The site on this YCII-related domain-containing protein posed a problem of mixed chemistry. Its helices and strands presented aliphatic and aromatic side chains, while the neighboring loops were largely polar and charged. A binder had to cover nonpolar surface without stranding the polar groups beside it, which give up contact with water when buried.

Target sequence: MLEDHSTPIITDEYIVQMHARAKPYSLMILKAGEARHQDGAEKILWEHAREIHALRVQGLLSIVCPVSDGSELEGIGIFNASVEEVKTIMDEHPGVNAGIFVYEIHPCRGFPGDSLPEERAT

The binder was a nanobody (VHH), with three variable loops, CDR1 to CDR3, on a supporting framework.

Starting sequence: EVQLVESGGGLVQAGGSLGLSCSASGLTFGLNDMGWYRQAPGKQREFVARILPDGETFYADTVKGRFTISRDNAKNTVYLQMNSLKPEDTAVYYCSSQILGWIDYWGQGTLVTVSS

The two are predicted to dock like this:
Amino acid sequence: MLEDHSTPIITDEYIVQMHARAKPYSLMILKAGEARHQDGAEKILWEHAREIHALRVQGLLSIVCPVSDGSELEGIGIFNASVEEVKTIMDEHPGVNAGIFVYEIHPCRGFPGDSLPEERAT
Amino acid sequence: EVQLVESGGGLVQAGGSLGLSCSASGLTFGLNDMGWYRQAPGKQREFVARILPDGETFYADTVKGRFTISRDNAKNTVYLQMNSLKPEDTAVYYCSSQILGWIDYWGQGTLVTVSS
């Protein structure tokens, strides 16, 4: 178990303790819809962004990452809410209502306190 | 108001090269993803290339190795160098700007015709 690579400072006990701390969240995957690149959509896209930031401020959307590689994957989000609650939120979302985006929601587990750091680890 | 103005389109023979540019105004250029899409007659607009504020680039598979995107933040300009052009590259090329991938702005397009 603690083999010589060990560097690992990661023990079986640590893993068990971390797993005991895991909590349920919901993963939202945002994808391009049929109307993704329609002309004149900028007002709707501003409302999409406004709603996403409202969800962040409310504490419902803990991490959001727009995807920038030009694929049909537009972004991901980690919600502090159930799958059913996120479906209700997303079904009312301006970008979804306009057919610009489609989404999937999946239950997932995560570790409270995880965050996107500002700086590279030393 | 955001304005994106493409230039450099025209007629070129297969195997040739062409450079496009796009001047941007009305936005904070250094914070935006910049990119190029194209649309051939009767087809949907398709992704060509994107360059992030930090200079990271992404390309459609159909142009990888032949096209190069670059940006000059001091001039608020994004470029697309197109080499080894093929007739299937014929399209209207659109400059795009995205705030974090969420808010899209588009230019009016510039026509590139590649003859055999």
């Amino acid at each position: 178990m603690l083999e010589d690579h060990s560097t690992p400072i990661i023990t079986d006990e640590y893993i068990v303790q971390m797993h005991a701390r895991a909590k349920p969240y919901s993963l939202m995957i945002l994808k391009a819809g049929e109307a993704r690149h329609q002309d004149g959509a900028e007002k709707i896209l501003w409302e999409h962004a406004r709603e996403i930031h409202a969800l962040r401020v409310q504490g419902l959307l803990s991490i959001v990452c727009p995807v920038s590689d030009g694929s049909e994957l537009e972004g991901i989000g980690i919600f502090n809410a159930s799958v059913e609650e996120v479906k209700t939120i997303m079904d009312e979302h301006p970008g979804v209502n306009a057919g610009i985006f489609v989404y999937e929601i999946h239950p997932c587990r995560g570790f409270p306190g995880d965050s996107l750091p500002e700086e590279r680890a030393t | 108001e955001v304005q994106l103005v493409e230039s450099g389109g025209g007629l070129v023979q297969a195997g040739g090269s062409l450079g496009l540019s796009c001047s941007a105004s009305g936005l904070t250029f250094g914070l935006n993803d910049m990119g190029w899409y194209r649309q051939a007659p009767g087809k949907q607009r398709e992704f060509v290339a994107r360059i992030l504020p930090d200079g990271e680039t992404f390309y459609a598979d159909t142009v990888k190795g032949r096209f190069t995107i670059s940006r000059d933040n001091a001039k608020n300009t994004v470029y697309l160098q197109m080499n080894s052009l093929k007739p299937e590259d014929t399209a209207v090329y659109y400059c795009s700007s995205q705030i974090l991938g969420w808010i899209d702005y588009w230019g009016q397009g510039t026509l590139v015709t590649v003859s055999s």

Residues are numbered sequentially along each chain, not by an antibody convention. All structures and binding outcomes here were computed, and none was measured. Each round changed the parent, meaning the best binder design up to that point.

## Round 1: Ile103 to Lys

Ile103, in the binder's CDR3, lay against the target's helical residues Leu45 and Trp46. With Lys in its place, the predicted direction of binding was downward, and the parent was kept. The variant could not be placed reliably on the target. A charged amine was probably a poor match for these nonpolar neighbors.

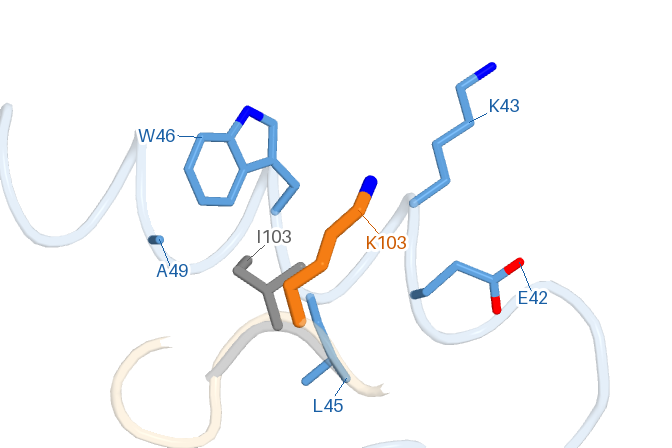
Binder Ile103 (gray) to Lys (orange), with target residues in blue, including Leu45, Trp46 and Ala49. Each close-up shows one of several predicted models, with close polar atoms joined by dashes; the text counts only contacts that most of the models share.

## Round 2: Gly30 to Ser

Gly30, in CDR1, had no consistent contact with the target. The Ser variant behaved in the model as a binder about equivalent to the parent, and was not adopted. Ser30 found no steady partner either, suggesting that a small side chain mattered little here.

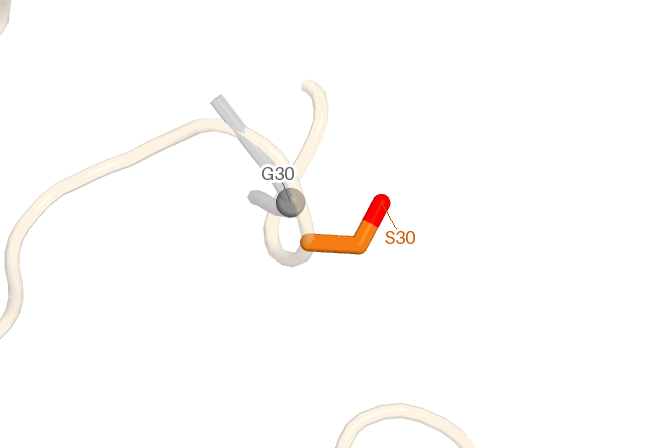
Binder Gly30 to Ser, with no target residue near enough to draw.

## Round 3: Asp104 to Thr

The change put Thr in place of CDR3 Asp104, which formed a salt bridge with Arg36 in a target loop. The modelled effect was a looser hold, so Asp stayed. No dependable binding geometry emerged. Thr can hydrogen bond, but it lacks the negative charge that presumably suited Asp to this arginine.

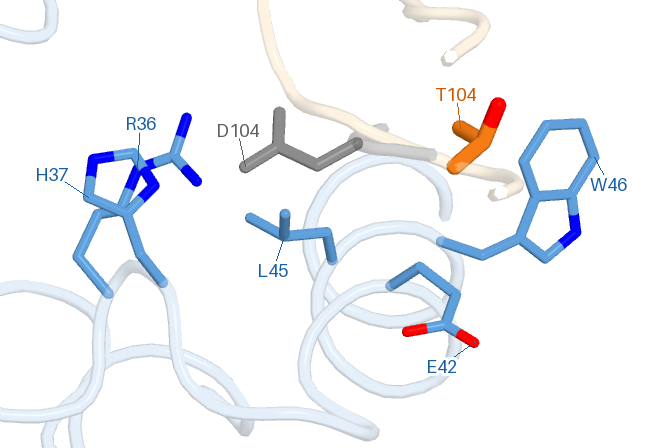
Binder Asp104 to Thr, shown with target residues including Arg36, His37 and Leu45.

## Round 4: Asp104 to Gly

The same partner of target Arg36 was next replaced with Gly. Relative to the parent, this made a poorer predicted binder, and it was set aside. Its position on the target was uncertain. Gly may have loosened the loop, but the simplest explanation covering both Thr and Gly was loss of the carboxylate.

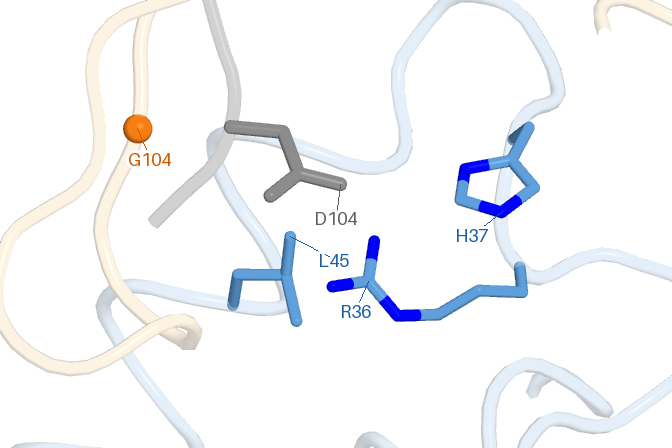
Binder Asp104 to Gly, beside target Arg36, His37 and Leu45.

## Round 5: Trp102 to Tyr and Ile103 to Trp

Adjacent CDR3 residues changed together. Trp102 sat against target His48, Ala49, Ile52, His53, Val64 and Pro66, and Ile103 against Leu45 and Trp46. The pair was judged likely to be detrimental to binding, and the parent remained.

There was no trustworthy complex to inspect. Tyr may have filled the indole's space incompletely, or Trp103 may have crowded the target helix, but the effects could not be separated.

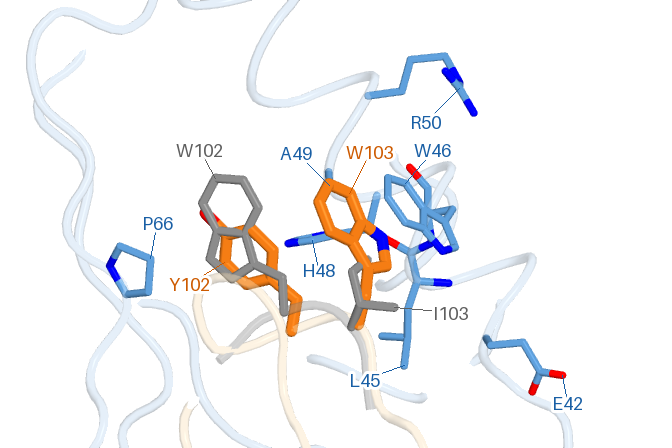
Binder Trp102 to Tyr and Ile103 to Trp, overlaid on the parent's pose near target Leu45, Trp46, His48 and Pro66.

## Round 6: Ile103 to Pro

Pro was tried in place of Ile103, the CDR3 contact with target Leu45 and Trp46. Binding dropped, per the model, and Ile was retained. The variant had no well-defined placement. Although nonpolar, Pro restricts the backbone and removes its amide hydrogen, so it may have distorted the loop.

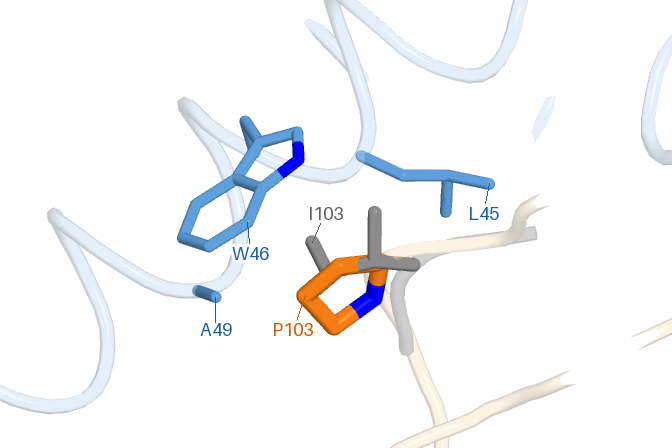
Binder Ile103 to Pro, next to target Leu45, Trp46 and Ala49.

## Round 7: Gln98 to Arg

Gln98, in CDR3, only grazed target Arg36. With Arg there, predicted binding moved upward, and this variant became the parent.

Arg98 formed a salt bridge with Glu74 on a target strand, while also approaching the like charge of target Arg36. Binder Trp102 gained contact with target Leu30, a hydrogen bond to the Glu74 backbone, and another from its own backbone to Arg36. It lost contact with target Ala49 and His53, and binder Asp33 lost its hydrogen bond to target Ser68. The new charge pair and the reseated Trp apparently outweighed those losses and any repulsion.

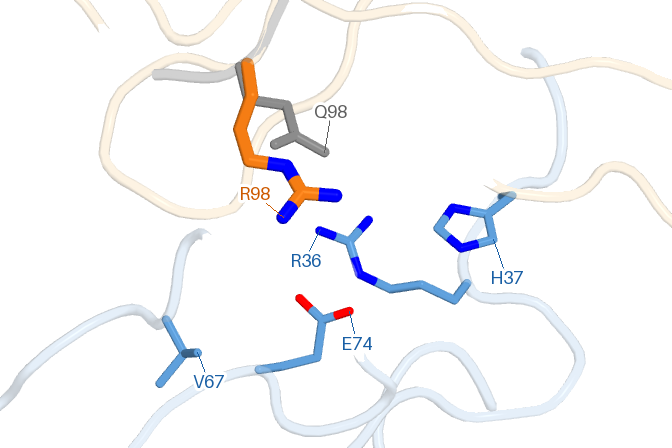
Binder Gln98 to Arg, among target Arg36, His37, Val67 and Glu74.

## Round 8: Gly101 to Asn

Gly101, in CDR3, just brushed target Pro66. The Asn variant behaved as a compromised binder in the prediction and was not carried forward.

Asn101 rested on Pro66, binder Arg45 gained a hydrogen bond to the backbone of target His37, and Trp102 regained target Ala49. However, Trp102 lost its Leu30 contact and its bond to the Glu74 backbone, and binder Leu52 left target Ser68. Accommodating a side chain at 101 seemed to disturb the neighboring Trp.

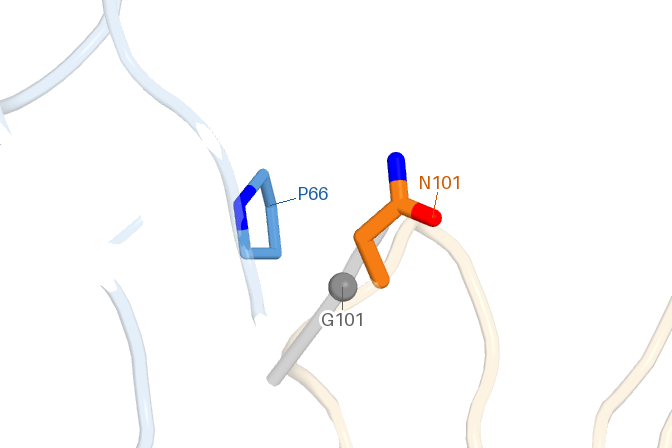
Binder Gly101 to Asn, beside target Pro66.

## Round 9: Leu100 to Ala and Ile103 to Val

Both changes shortened CDR3 side chains. Leu100 touched target Trp46, and Ile103 touched Leu45 and Trp46. The computed effect was a far tighter hold, and the double variant became the parent.

Ala100 and Val103 kept the same partners. Binder Phe58 gained contact with target Ser68, while Trp102 lost target Leu30. These modest differences did not explain so large a gain. Smaller side chains may have let the loop fit the helix more comfortably, but neither change was tested alone.

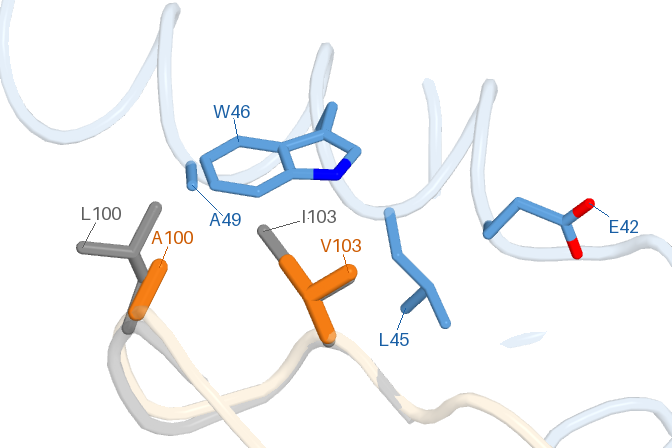
Binder Leu100 to Ala and Ile103 to Val, with target Glu42, Leu45, Trp46 and Ala49.

## Round 10: Gly30 to Ser and Ile99 to Val

Gly30 in CDR1 still lacked a steady partner, while Ile99 in CDR3 leaned on target Trp46. Relative to the parent, the two changes gave a roughly equivalent predicted binder, and neither was kept. Ser30 remained unengaged, Val99 still reached Trp46, and binder Phe58 lost target Ser68. The shorter branched side chain appeared sufficient at 99.

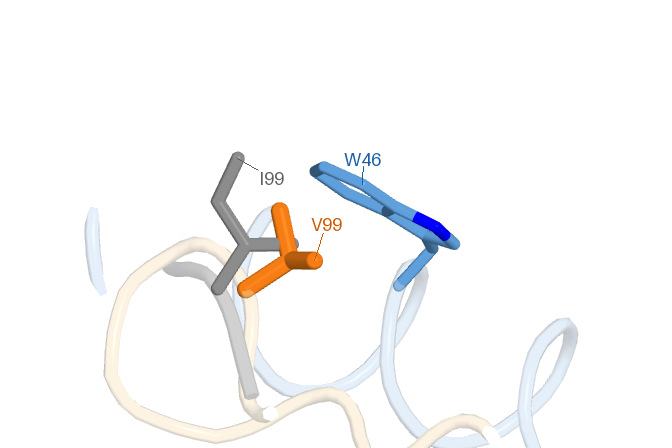
Binder Ile99 to Val, beside target Trp46.

## Round 11: Arg50 to Lys

The binder's Arg50, in CDR2, hydrogen bonded to the backbone of target Ser68. Changing it to Lys was predicted to be about neutral for binding, so the parent stood.

Lys50 also bonded to Ser68. Binder Asp33 recovered its bond to that serine, Phe58 lost contact with it, and Trp102 regained target Ala49. Either long, positive hydrogen-bond donor seemed able to serve this target loop.

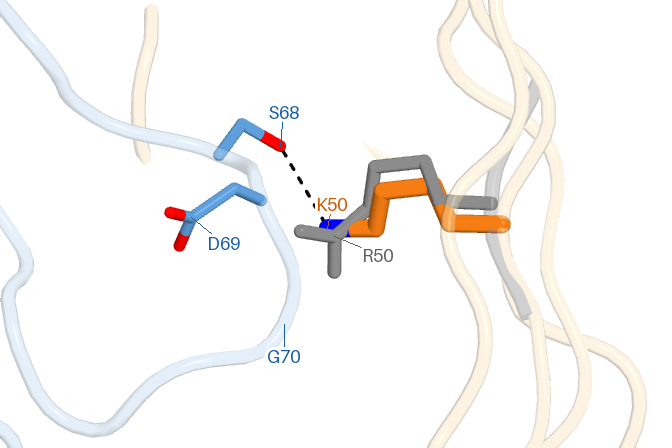
Binder Arg50 to Lys, alongside target Ser68, Asp69 and Gly70.

## Round 12: Gly30 to Ser and Pro53 to Arg

Ser and Arg were tried at Gly30 in CDR1 and Pro53 in CDR2, neither of which touched the target consistently. Binding rose, per the model, and both changes passed into the new parent.

Neither new residue made a lasting contact. Elsewhere, binder Arg50 settled against target Ser68 as Phe58 left it, and Trp102 gained target Leu30 and Ala49. The effect was presumably indirect, perhaps through loop shape. Ser30 had made little difference earlier, but Arg53 was never tested alone, so the credit stayed with the pair.

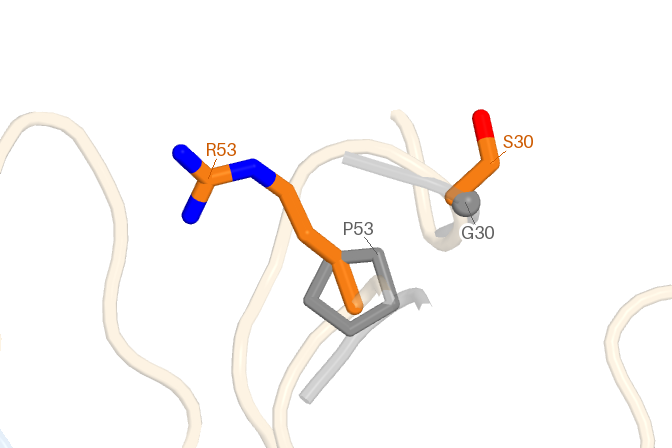
Binder Gly30 to Ser and Pro53 to Arg, with no target residue within drawing range.

## Round 13: Ala100 to Ser and Trp102 to Ala

In CDR3, Ala100 touched target Trp46. Trp102 was surrounded by target Leu30, His48, Ala49, Ile52, Val64, Pro66, Glu74 and Phe101, and kept its hydrogen bonds with Arg36 and Glu74. With both replaced, the direction of predicted binding was steeply downward, and the variant was discarded.

No credible bound arrangement was found. Removing the indole probably left a largely nonpolar pocket empty, although the polar Ser100 could also have contributed.

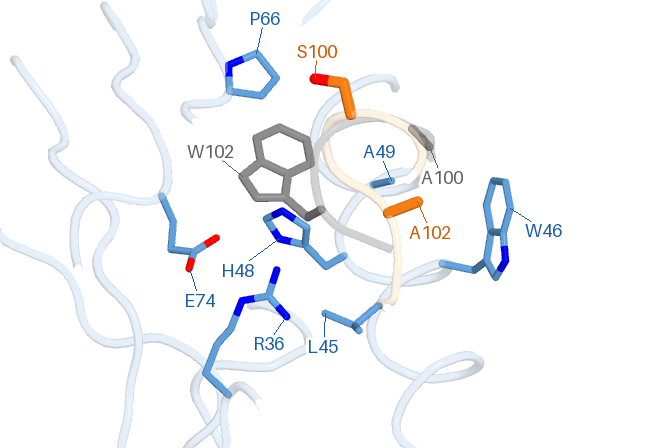
Binder Ala100 to Ser and Trp102 to Ala, overlaid on the parent's pose near target Arg36, Trp46, His48, Pro66 and Glu74.

## Round 14: Asp104 to Trp

Asp104 in CDR3 was still paired with target Arg36. The Trp variant behaved as a severely compromised binder in the model, leaving the parent in place. It could not be positioned with confidence. As with Thr and Gly, the missing charge was the likely cause, perhaps compounded here by bulk.

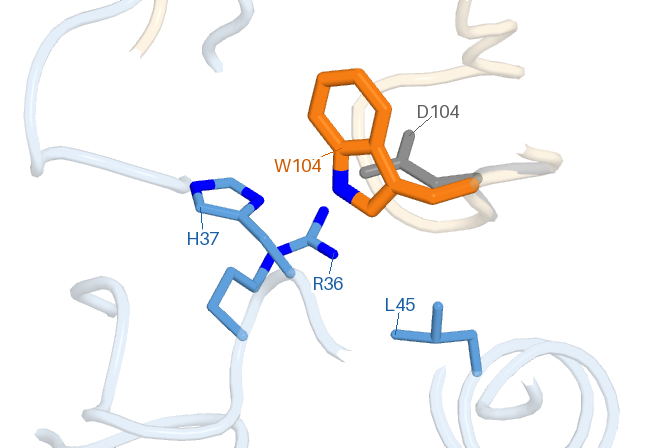
Binder Asp104 to Trp, superimposed on the parent's pose beside target Arg36, His37 and Leu45.

## Round 15: Arg98 to Gln

This change restored the starting residue in place of CDR3 Arg98, which bridged to target Glu74 near Arg36. The predicted effect was a far looser hold, and Arg was retained.

Gln98 had no stable contact, and the binder shifted. Its framework residues Tyr37, Arg45 and Phe47 lost target His37, Asp39 and Gly70, respectively. Instead, binder Tyr37 met target Ser68, Arg53 met Trp46, and Ile99 met Glu42. Together with round 7, this suggested that the Glu74 salt bridge helped hold the binder in position.

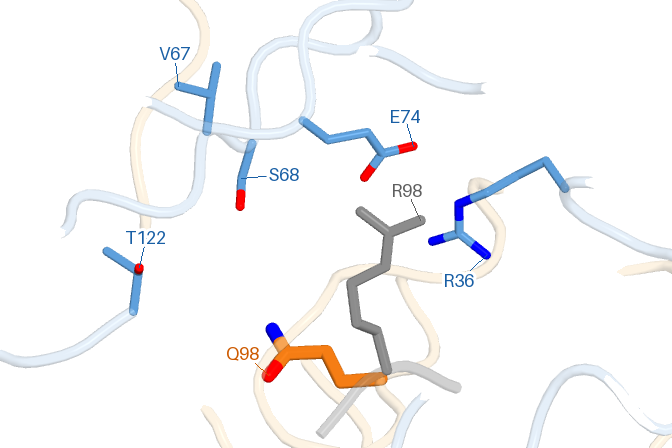
Binder Arg98 to Gln, with target residues including Arg36, Val67, Ser68 and Glu74.

## Round 16: Gly101 to Tyr

Gly101 in CDR3 made only glancing contact with target Pro66 and Ser68. Tyr there was expected, from the model, to be detrimental to binding, and Gly stayed.

Tyr101 lay against Pro66, but binder Arg98 lost its bridge to target Glu74, Trp102 lost Leu30, and binder Arg50 no longer packed against Ser68. As with Asn, a local contact apparently came at the expense of more useful ones nearby.

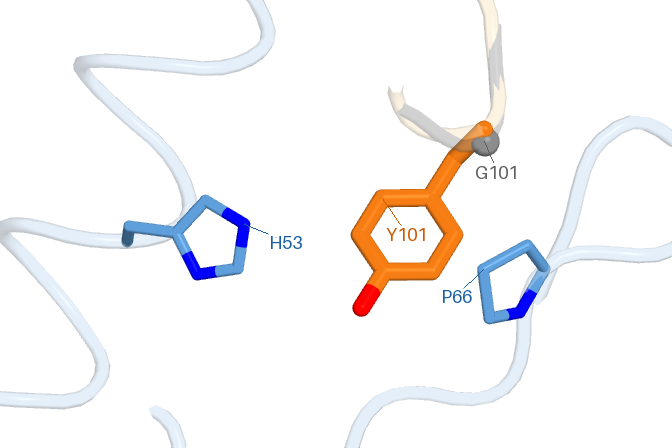
Binder Gly101 to Tyr, near target His53 and Pro66.

## Round 17: Asp104 to Lys and Tyr105 to Leu

In CDR3, Asp104 paired with target Arg36, while Tyr105 rested on target Glu42 and hydrogen bonded to Trp46. When Lys and Leu were tried, modelled binding dropped sharply, and the parent was kept.

No reliable complex resulted. Lys would put a positive charge beside Arg36, and the Leu side chain cannot hydrogen bond. Either or both could have been responsible.

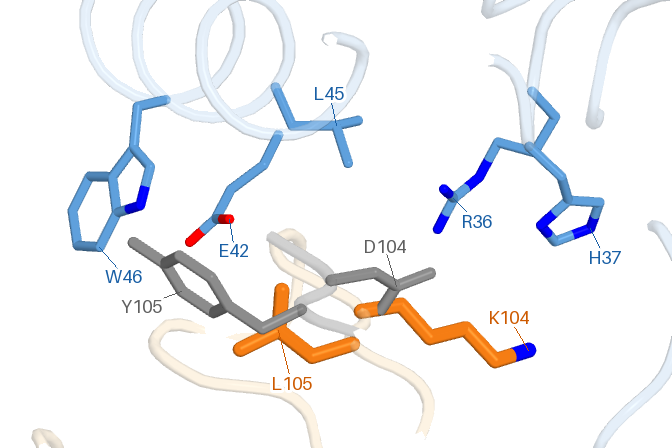
Binder Asp104 to Lys and Tyr105 to Leu, with target Arg36, His37, Glu42, Leu45 and Trp46.

## The resulting design

The best design was the one from round 12, carrying Gly30 to Ser, Pro53 to Arg, Gln98 to Arg, Leu100 to Ala and Ile103 to Val. It was predicted to bind far better than the start, and its interface was modelled with confidence.

Final sequence: EVQLVESGGGLVQAGGSLGLSCSASGLTFSLNDMGWYRQAPGKQREFVARILRDGETFYADTVKGRFTISRDNAKNTVYLQMNSLKPEDTAVYYCSSRIAGWVDYWGQGTLVTVSS

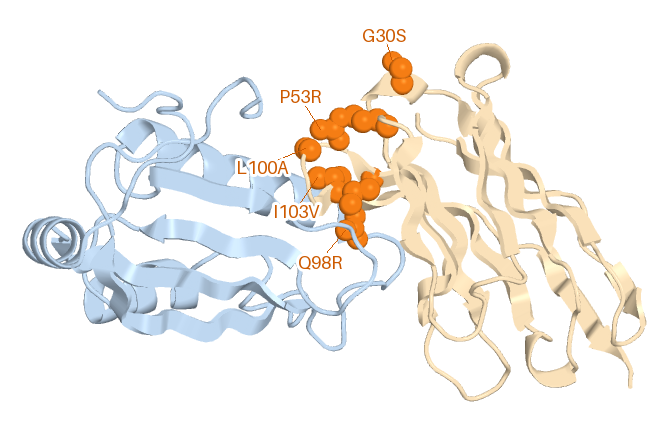
The whole final complex, with the target in pale blue, the binder in pale orange and side chains that differ from the start as orange spheres.

## What the predictions favored

The predictions favored an interface centered on CDR3, with the large aromatic Trp102 seated between the target's helix and strands. They also favored complementary charges on either side of it: binder Arg98 for target Glu74, and binder Asp104 for target Arg36. Around target Leu45 and Trp46, modest nonpolar side chains fared best, with Ile or Val at binder position 99 and Ala100 together with Val103. Binder Tyr105 added a hydrogen bond to Trp46.

In CDR2, either Arg or Lys at 50 served target Ser68. Binder Phe58 and framework Tyr37, Arg45, Phe47 and Trp106 met the target's loops, though their preferences went untested. Ser30 and Arg53 helped as a pair without steady contact.

The predictions argued against giving up the charge at binder position 98 or 104, enlarging Gly101 to Asn or Tyr, and placing Lys or Pro at 103. Replacing Trp102 or Tyr105, or putting Trp at 103, also looked unfavorable, although that evidence came only from paired changes.